Nanobody substitutions against scallop C-type lectin domain family 4 member C

Target sequence: MDVKTLLLLLPVVYSACPSPWNMEFQSSCYMIVTEMKPWAEADRNCGLHHPDGHLVKIETAEEQTFLTNYVKAHQAHLAGELWTDGTDVEVPREFVWDYGYDHFVYANWKHGEPNNQGGHEHCVEYGKSYNYQWNDIPCNNHYQSICEFEKTV

Starting nanobody sequence: QLQLVESGGGLVQAGGSLRLSCTASGFLYRMGWFRQGPGKEREFVASIGGRRGYTYYADSVKGRFTISRDNAKNTLYLQMNSLKSEDTAVYYCATADLGNTGRGDPDSYDYWGKGTRVTVSS

This is the structural model for those sequences.
């Protein structure tokens, strides 16, 4: 019996982010989708690009800084506002990242947000208009989006 | 216009089980089951929402009923176990647009099926 494969100790190596997922931070891959869509459609579209794809969850200040630096550097090709995975559609005033249903721990709300202006603002956008701080907005607005998936080790 | 059609209702002995189905031409973001017993207002039973299918149940059915969906078949299910006479009702399937919140509030659902009758005999 040839036991070569049983004796090989391979290092744990992260997979490279597959095309078209051209942004990488820590254990996540990201891509920007420039077609403008309502929130739910944008979220479904992320899943079409990868089985574990979802709208971006901005879970740390470091992730916020990474994403913001990239978006600013490419702003000439973007409309300004981008969907995130944040929503309170299931339980009003309880914001979660929809993928995984995780309550916010880190948050970067614009001062005075979320305010649910008009009573119909249930999805979270991120972008130029609020200096890349977060705002709640009607989920049926059409924005570009950032998609994310977490790499498996 | 979304169309929702329930099936699977019938007569069942107390302690028994039934599985309801709701077939749709499409589902919106949140889907739910409601029921209306004789002389009562329509009440929330269960909902499933979000991309991962997060589920919530009325206290009266928790642990006995299971909501699920098959997005490939546009079908919503309600598995009802350990049925009691107070579960006797017309059961309605519903779905909701993202513009309304409150998963247990019938007014937050935009489209409704015609209902399927469940009778639990003692």
């Amino acid at each position: 019996m040839d036991v070569k494969t049983l004796l090989l100790l391979l290092p744990v190596v992260y997979s490279a982010c597959p095309s078209p997922w051209n942004m990488e931070f820590q254990s996540s891959c990201y891509m920007i989708v420039t077609e403008m869509k309502p929130w739910a459609e944008a979220d479904r579209n992320c899943g079409l690009h990868h089985p574990d794809g979802h709208l971006v969850k901005i879970e740390t200040a470091e992730e916020q800084t990474f994403l913001t630096n990239y978006v600013k550097a490419h702003q000439a090709h973007l409309a300004g506002e981008l969907w995130t995975d944040g929503t309170d559609v299931e339980v009003p005033r309880e914001f979660v990242w929809d993928y995984g249903y995780d309550h916010f721990v880190y948050a970067n709300w614009k001062h005075g947000e979320p305010n649910n202006q008009g009573g119909h603002e249930h999805c979270v956008e991120y972008g130029k208009s609020y200096n890349y701080q977060w705002n709640d907005i009607p989920c049926n607005n059409h924005y570009q989006s950032i998609c994310e998936f977490e790499k498996t080790v | 216009q979304l169309q929702l059609v329930e099936s699977g209702g019938g007569l069942v002995q107390a302690g028994g089980s039934l599985r309801l189905s709701c077939t749709a031409s499409g589902f919106l973001y949140r889907m739910g089951w409601f029921r209306q017993g004789p002389g009562k207002e329509r009440e929330f039973v269960a909902s499933i929402g979000g991309r991962r299918g997060y589920t919530y149940y009325a206290d009266s059915v928790k642990g006995r009923f299971t909501i699920s969906r098959d997005n490939a078949k546009n079908t919503l299910y309600l598995q009802m176990n350990s049925l009691k006479s107070e579960d006797t009702a017309v059961y309605y399937c519903a779905t909701a647009d993202l513009g309304n919140t409150g998963r247990g509030d019938p007014d937050s659902y935009d489209y409704w099926g015609k209902g399927t009758r469940v009778t639990v005999s003692s």

The target is C-type lectin domain family 4 member C from Pectinidae, or possibly one domain of it. All structures are model-generated, and all effects on binding are predicted by scoring them rather than measured. Residues are numbered sequentially along each chain, without an antibody scheme.

The site combines a helix bearing target Trp39, Ala40 and Asp43 with loops that mix hydrophobic and acidic residues. At the start, binder Tyr29 and Leu98 rest on target Trp39, and binder Arg51 forms a salt bridge with target Asp43. Binder Arg30 and Thr101 meet target Val89, while binder Arg52, Tyr54 and Tyr56 line the target loop from Tyr99 to Tyr101. Each candidate carries substitutions in the binder and is compared with the parent sequence, the best design up to that point.

1. Scoring Tyr54 to Met suggests poorer binding. In the parent, the tyrosine lies against target Gly100 and Tyr101 and hydrogen bonds to the Gly100 backbone. Methionine has neither ring nor hydroxyl, a plausible cause, although this candidate cannot be placed reliably on the target. The parent is kept.

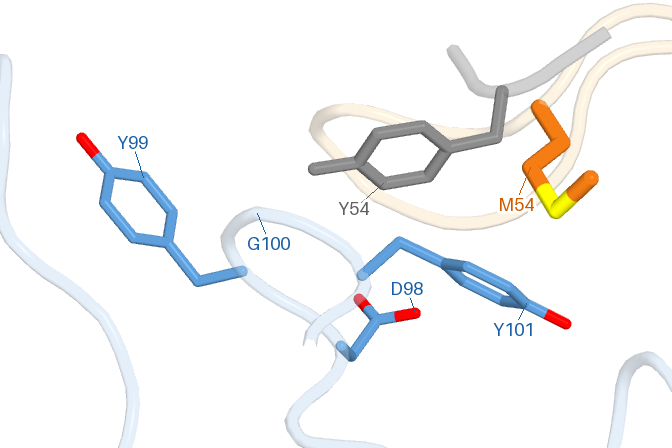
Tyr54 to Met, with the old side chain gray, the new one orange, and target Asp98, Tyr99, Gly100 and Tyr101 blue. In every panel, a dashed line is a polar contact in that particular model; only those that persist from model to model count as bonds in the text.

2. Tyr54 to Asn with Gly99 to Tyr brings a predicted loss in complex formation. The pair removes the ring beside target Tyr101 and adds bulk where glycine only grazes target His120 and His122. No dependable arrangement emerges, and either substitution could be responsible. Neither is retained.

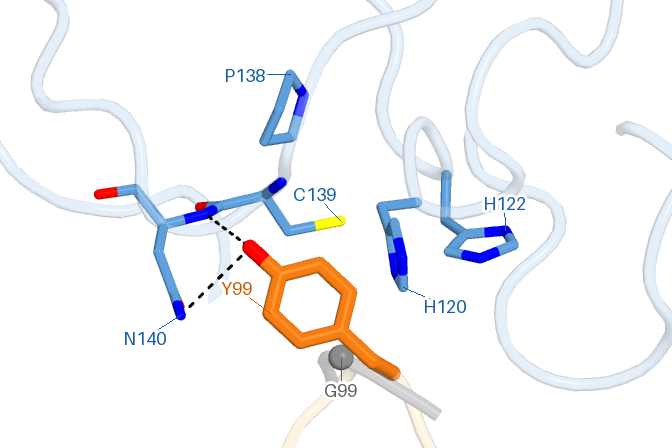
Gly99 to Tyr near target His120, His122 and Cys139.

3. Against the parent sequence, Arg103 to His is predicted to make a poorer binder. The arginine only brushes target Glu90, Val91 and Tyr101, and the candidate's placement is uncertain, so contacts explain little. A long, positive side chain may suit the acidic Glu90. Arginine stays.

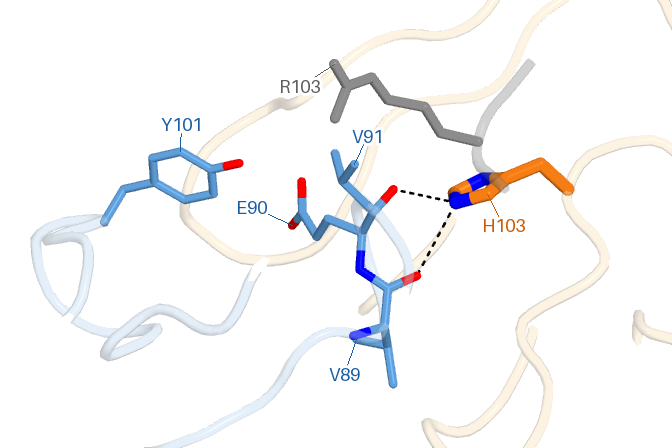
Arg103 to His near target Glu90, Val91 and Tyr101.

4. Arg52 to Gly likely gives a better binder than the parent. The arginine rests on target Tyr99 and hydrogen bonds to it, whereas glycine makes no lasting contact. However, binder Tyr29 gains packing against target Ala40 and Asp98, and binder Tyr54 against target Glu90. Removing the long side chain may let these residues settle closer. Gly52 is carried forward.

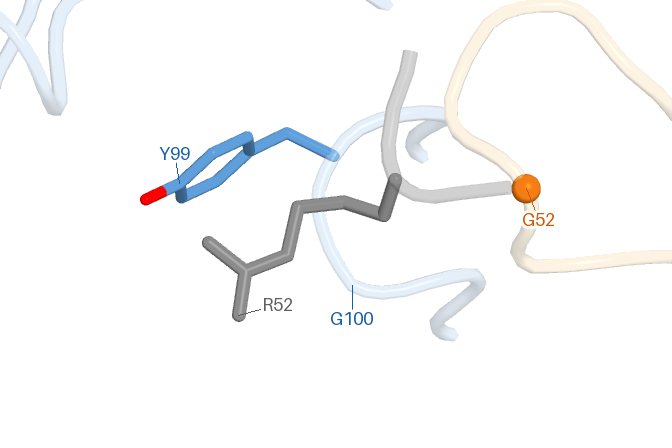
Arg52 to Gly beside target Tyr99 and Gly100.

5. With Arg51 to Glu, the nanobody is expected to bind far worse. Besides its salt bridge with target Asp43, the arginine hydrogen bonds to the target Gly53 backbone and lies along target Asp98 and Tyr99. The candidate has no trustworthy docked structure, but a negative charge near these aspartates is probably repelled. The parent stands.

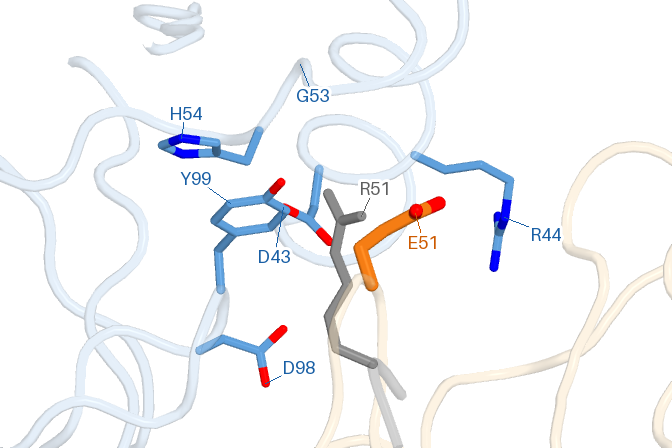
Arg51 to Glu among target Asp43, Gly53, Asp98 and Tyr99.

6. Scoring Leu28 to Thr points to better binding. Leucine has no consistent partner, while the threonine's backbone hydrogen bonds to target Arg44. Binder Tyr29 trades packing on target Val89 for packing and a hydrogen bond with target Asp43, and binder Arg30 now leans on Val89. Some contacts with target Glu90 and Val91 are lost. The short, branched side chain may help align the binder loop with the helix. Thr28 joins the parent sequence.

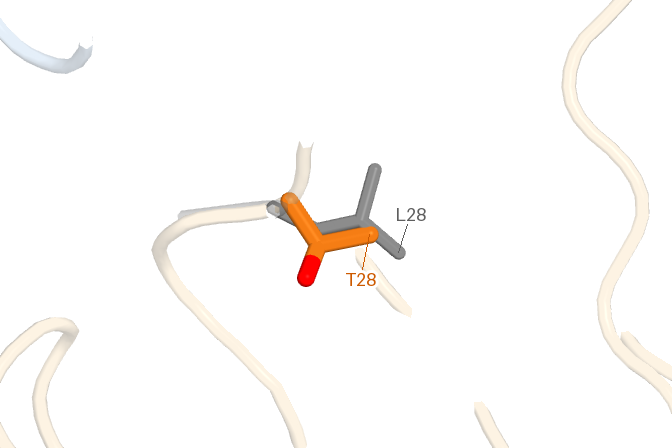
Leu28 to Thr, with no target residue near enough to draw.

7. For Tyr29 to Leu with Thr101 to Ser, the computed consequence is a large loss. Tyr29 covers target Trp39 and Ala40 and hydrogen bonds to target Asp43 and Asp98, while Thr101 fits against target Val89, Pro92 and His122. Leucine lacks the ring and hydroxyl, and serine lacks a methyl group. The candidate has no reliable placement and the effects cannot be separated. Both are dropped.

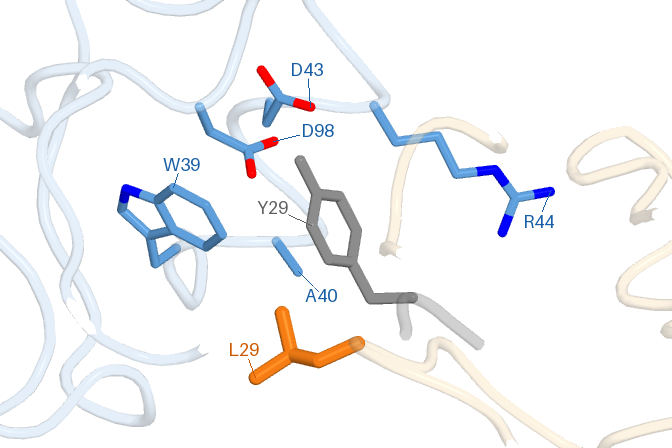
Tyr29 to Leu near target Trp39, Ala40, Asp43 and Asp98.

8. Relative to the parent, Thr28 to Met is predicted to weaken binding. The backbone hydrogen bond to target Arg44 disappears, binder Phe27 leaves target Glu41, and binder Tyr29 loses its hold on target Asp43. Like leucine, methionine finds no steady partner, suggesting that longer hydrophobic side chains position this loop less well. Threonine stays.

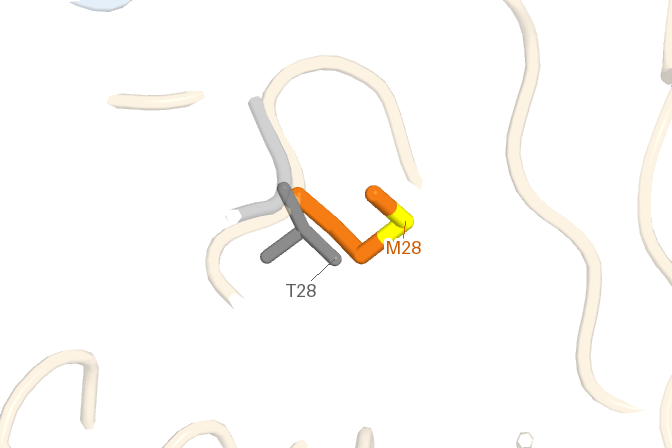
Thr28 to Met, with no target residue within drawing range.

9. Phe27 to Arg likely makes a far poorer binder than the parent. The phenyl ring lies across target Ala40, Glu41 and Arg44. Arginine would give up that ring and put a positive charge near Arg44, a possible explanation given that no clear bound arrangement is found. Phenylalanine is kept.

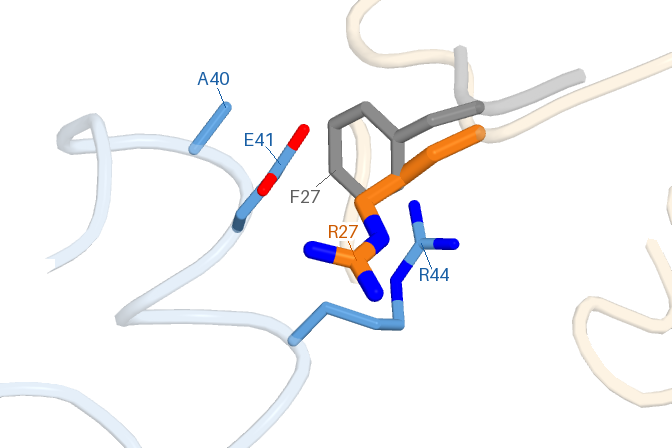
Phe27 to Arg, laid onto the earlier design's pose, with target Ala40, Glu41 and Arg44.

10. The Gly99 to Ile candidate is expected to bind about as well as the parent. Where glycine skims target His120 and His122, isoleucine contacts target Ala40, Val89 and Cys139, and its backbone hydrogen bonds to target Asn140. The binder shifts, however, losing the hydrogen bonds from its Thr28 and Tyr29 to target Arg44 and Asp43. Gains and losses appear to cancel, and the parent is unchanged.

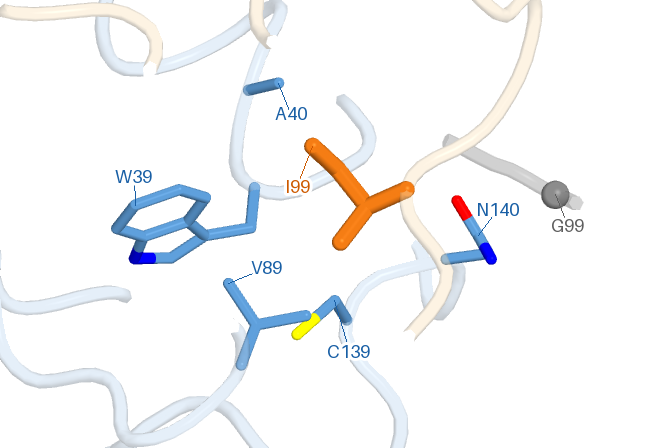
Gly99 to Ile, with the old binder laid onto the new pose, near target Ala40, Val89, Cys139 and Asn140.

11. Scoring Phe27 to Leu with Tyr29 to Asp suggests much poorer binding. Both parent rings lie on the target helix around Ala40, and the new aspartate would face target Asp43 and Asp98. Lost packing and charge repulsion are both plausible, but the complex is too uncertain to inspect and neither substitution is isolated. The parent remains.

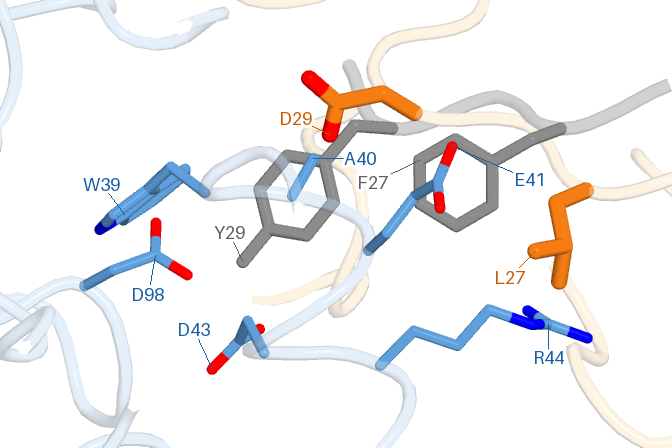
Phe27 to Leu and Tyr29 to Asp near target Trp39, Ala40, Asp43, Arg44 and Asp98.

12. Tyr56 to Leu brings a large predicted loss in complex formation. The tyrosine only lightly touches target Glu90 and Tyr101, and leucine has no stable contact, which hardly accounts for so large an effect. The cause may be indirect, since binder Tyr29 loses target Asp43 and binder Arg30 loses its packing on target Val89, although binder Arg51 gains a salt bridge to target Asp98. Tyrosine stays.

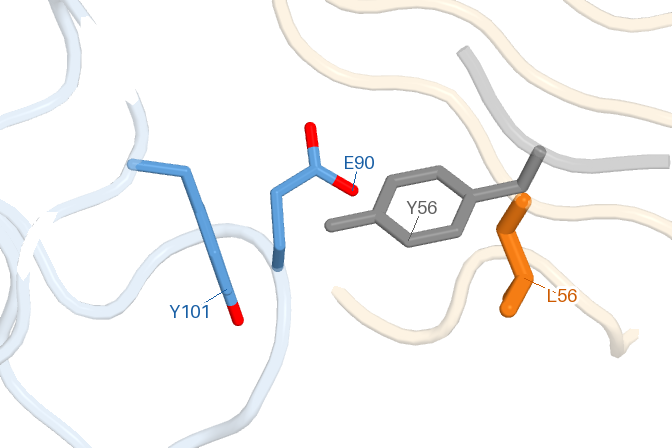
Tyr56 to Leu beside target Glu90 and Tyr101.

13. Against the parent sequence, Tyr54 to His with Leu98 to Pro is predicted to make a better binder. Histidine keeps a ring on target Tyr101 and hydrogen bonds to target Glu90 in place of Asp98. Proline retains target Ala40 but gives up Trp39, Val89 and Cys139. The salt bridge to target Glu90 passes from binder Arg30 to binder Arg103. The rearranged polar contacts or a stiffer loop could help, but neither substitution can be credited alone. Both are carried forward.

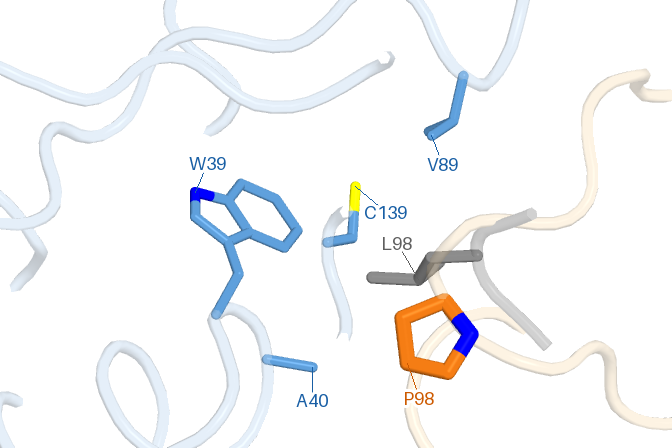
Leu98 to Pro near target Trp39, Ala40, Val89 and Cys139.

14. Arg51 to Tyr likely leaves a far poorer binder than the parent. Here the arginine hydrogen bonds to the backbone of target Pro51 and Gly53. Tyrosine still packs against target Asp43 and Tyr99 but bonds to Asp43 instead, while binder Tyr29 loses that partner. Packing apparently cannot replace arginine's charge and backbone bonds. The parent is kept.

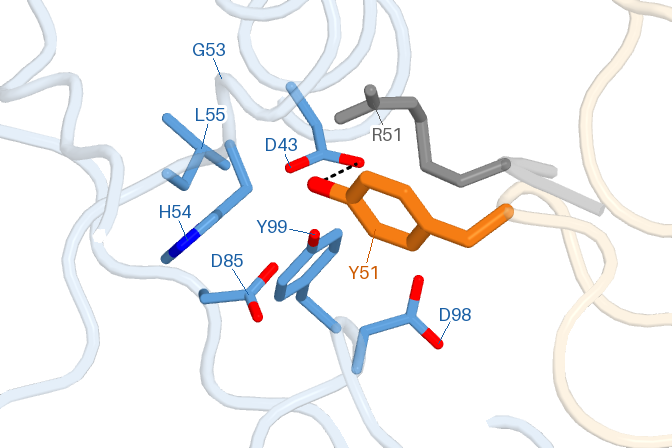
Arg51 to Tyr among target Asp43, Gly53, His54, Asp98 and Tyr99.

15. With Gly99 to Tyr and Asn100 to Phe, the nanobody is expected to bind far worse. Both parent residues make only glancing contact with target Val89, the glycine also with target His122 and Cys139. The added rings may crowd the interface or distort the binder loop, but there is no convincing model of the complex to show it. Neither is retained.

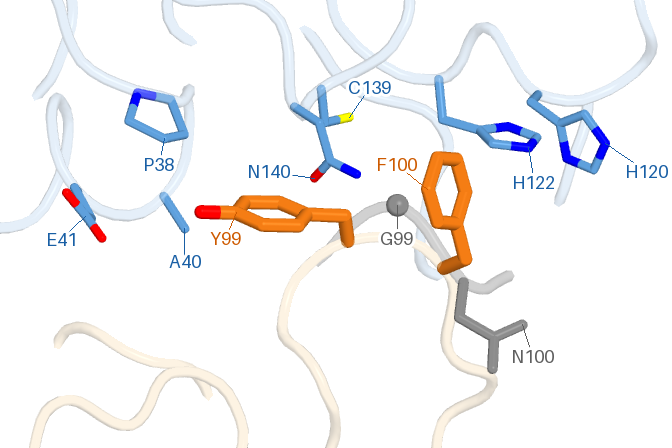
Gly99 to Tyr and Asn100 to Phe near target Ala40, His120, His122 and Cys139.

16. Scoring Gly102 to Ala indicates much poorer binding. Glycine shares a main-chain hydrogen bond with target Val89, whereas alanine holds no steady contact. Despite some gains elsewhere, binder Tyr29 loses target Asp43 and binder Arg30 loses packing on target Glu90. The added methyl may disfavor the backbone shape that reaches Val89. Glycine stays.

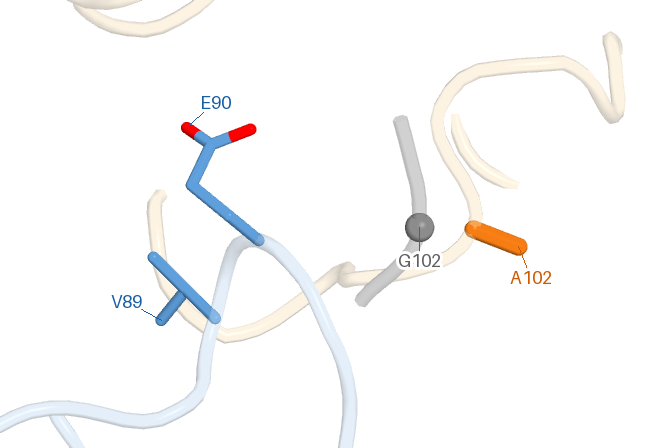
Gly102 to Ala beside target Val89 and Glu90.

The best design overall is candidate 13, which carries Leu28 to Thr, Arg52 to Gly, Tyr54 to His and Leu98 to Pro. It is predicted to bind far better than the start, with moderate confidence in the modelled interface.

Final nanobody sequence: QLQLVESGGGLVQAGGSLRLSCTASGFTYRMGWFRQGPGKEREFVASIGGRGGHTYYADSVKGRFTISRDNAKNTLYLQMNSLKSEDTAVYYCATADPGNTGRGDPDSYDYWGKGTRVTVSS

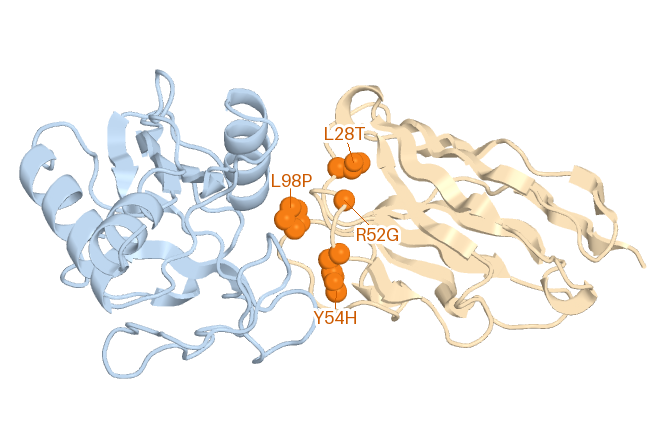
The whole final complex, with the target pale blue, the binder pale orange and side chains that differ from the start as orange spheres.

The predictions favor a binder that lays aromatic rings on the target helix and offers positive charge and hydrogen bond donors to the nearby acids. Binder Phe27 and Tyr29 supply the rings, with the short Thr28 between them. Binder Arg51 sits by target Asp43 and bonds to the target backbone, while binder His54 and Arg103 engage target Glu90 and Tyr101. Binder Thr101 and Gly102 fit closely against target Val89. Glycine is favored over arginine at binder position 52, and tyrosine over leucine at 56 despite its light contact. Binder His54 and Pro98 are supported only as a pair.

The predictions argue against replacing binder Arg51 or Gly102, removing the rings at binder positions 27, 29, 54 or 56, and placing acidic side chains near target Asp43 and Asp98, though some of this evidence comes from paired substitutions. Added bulk at binder positions 99 and 100 brings no predicted benefit. New contacts appear to be worth little when they cost the binder its fit along the helix.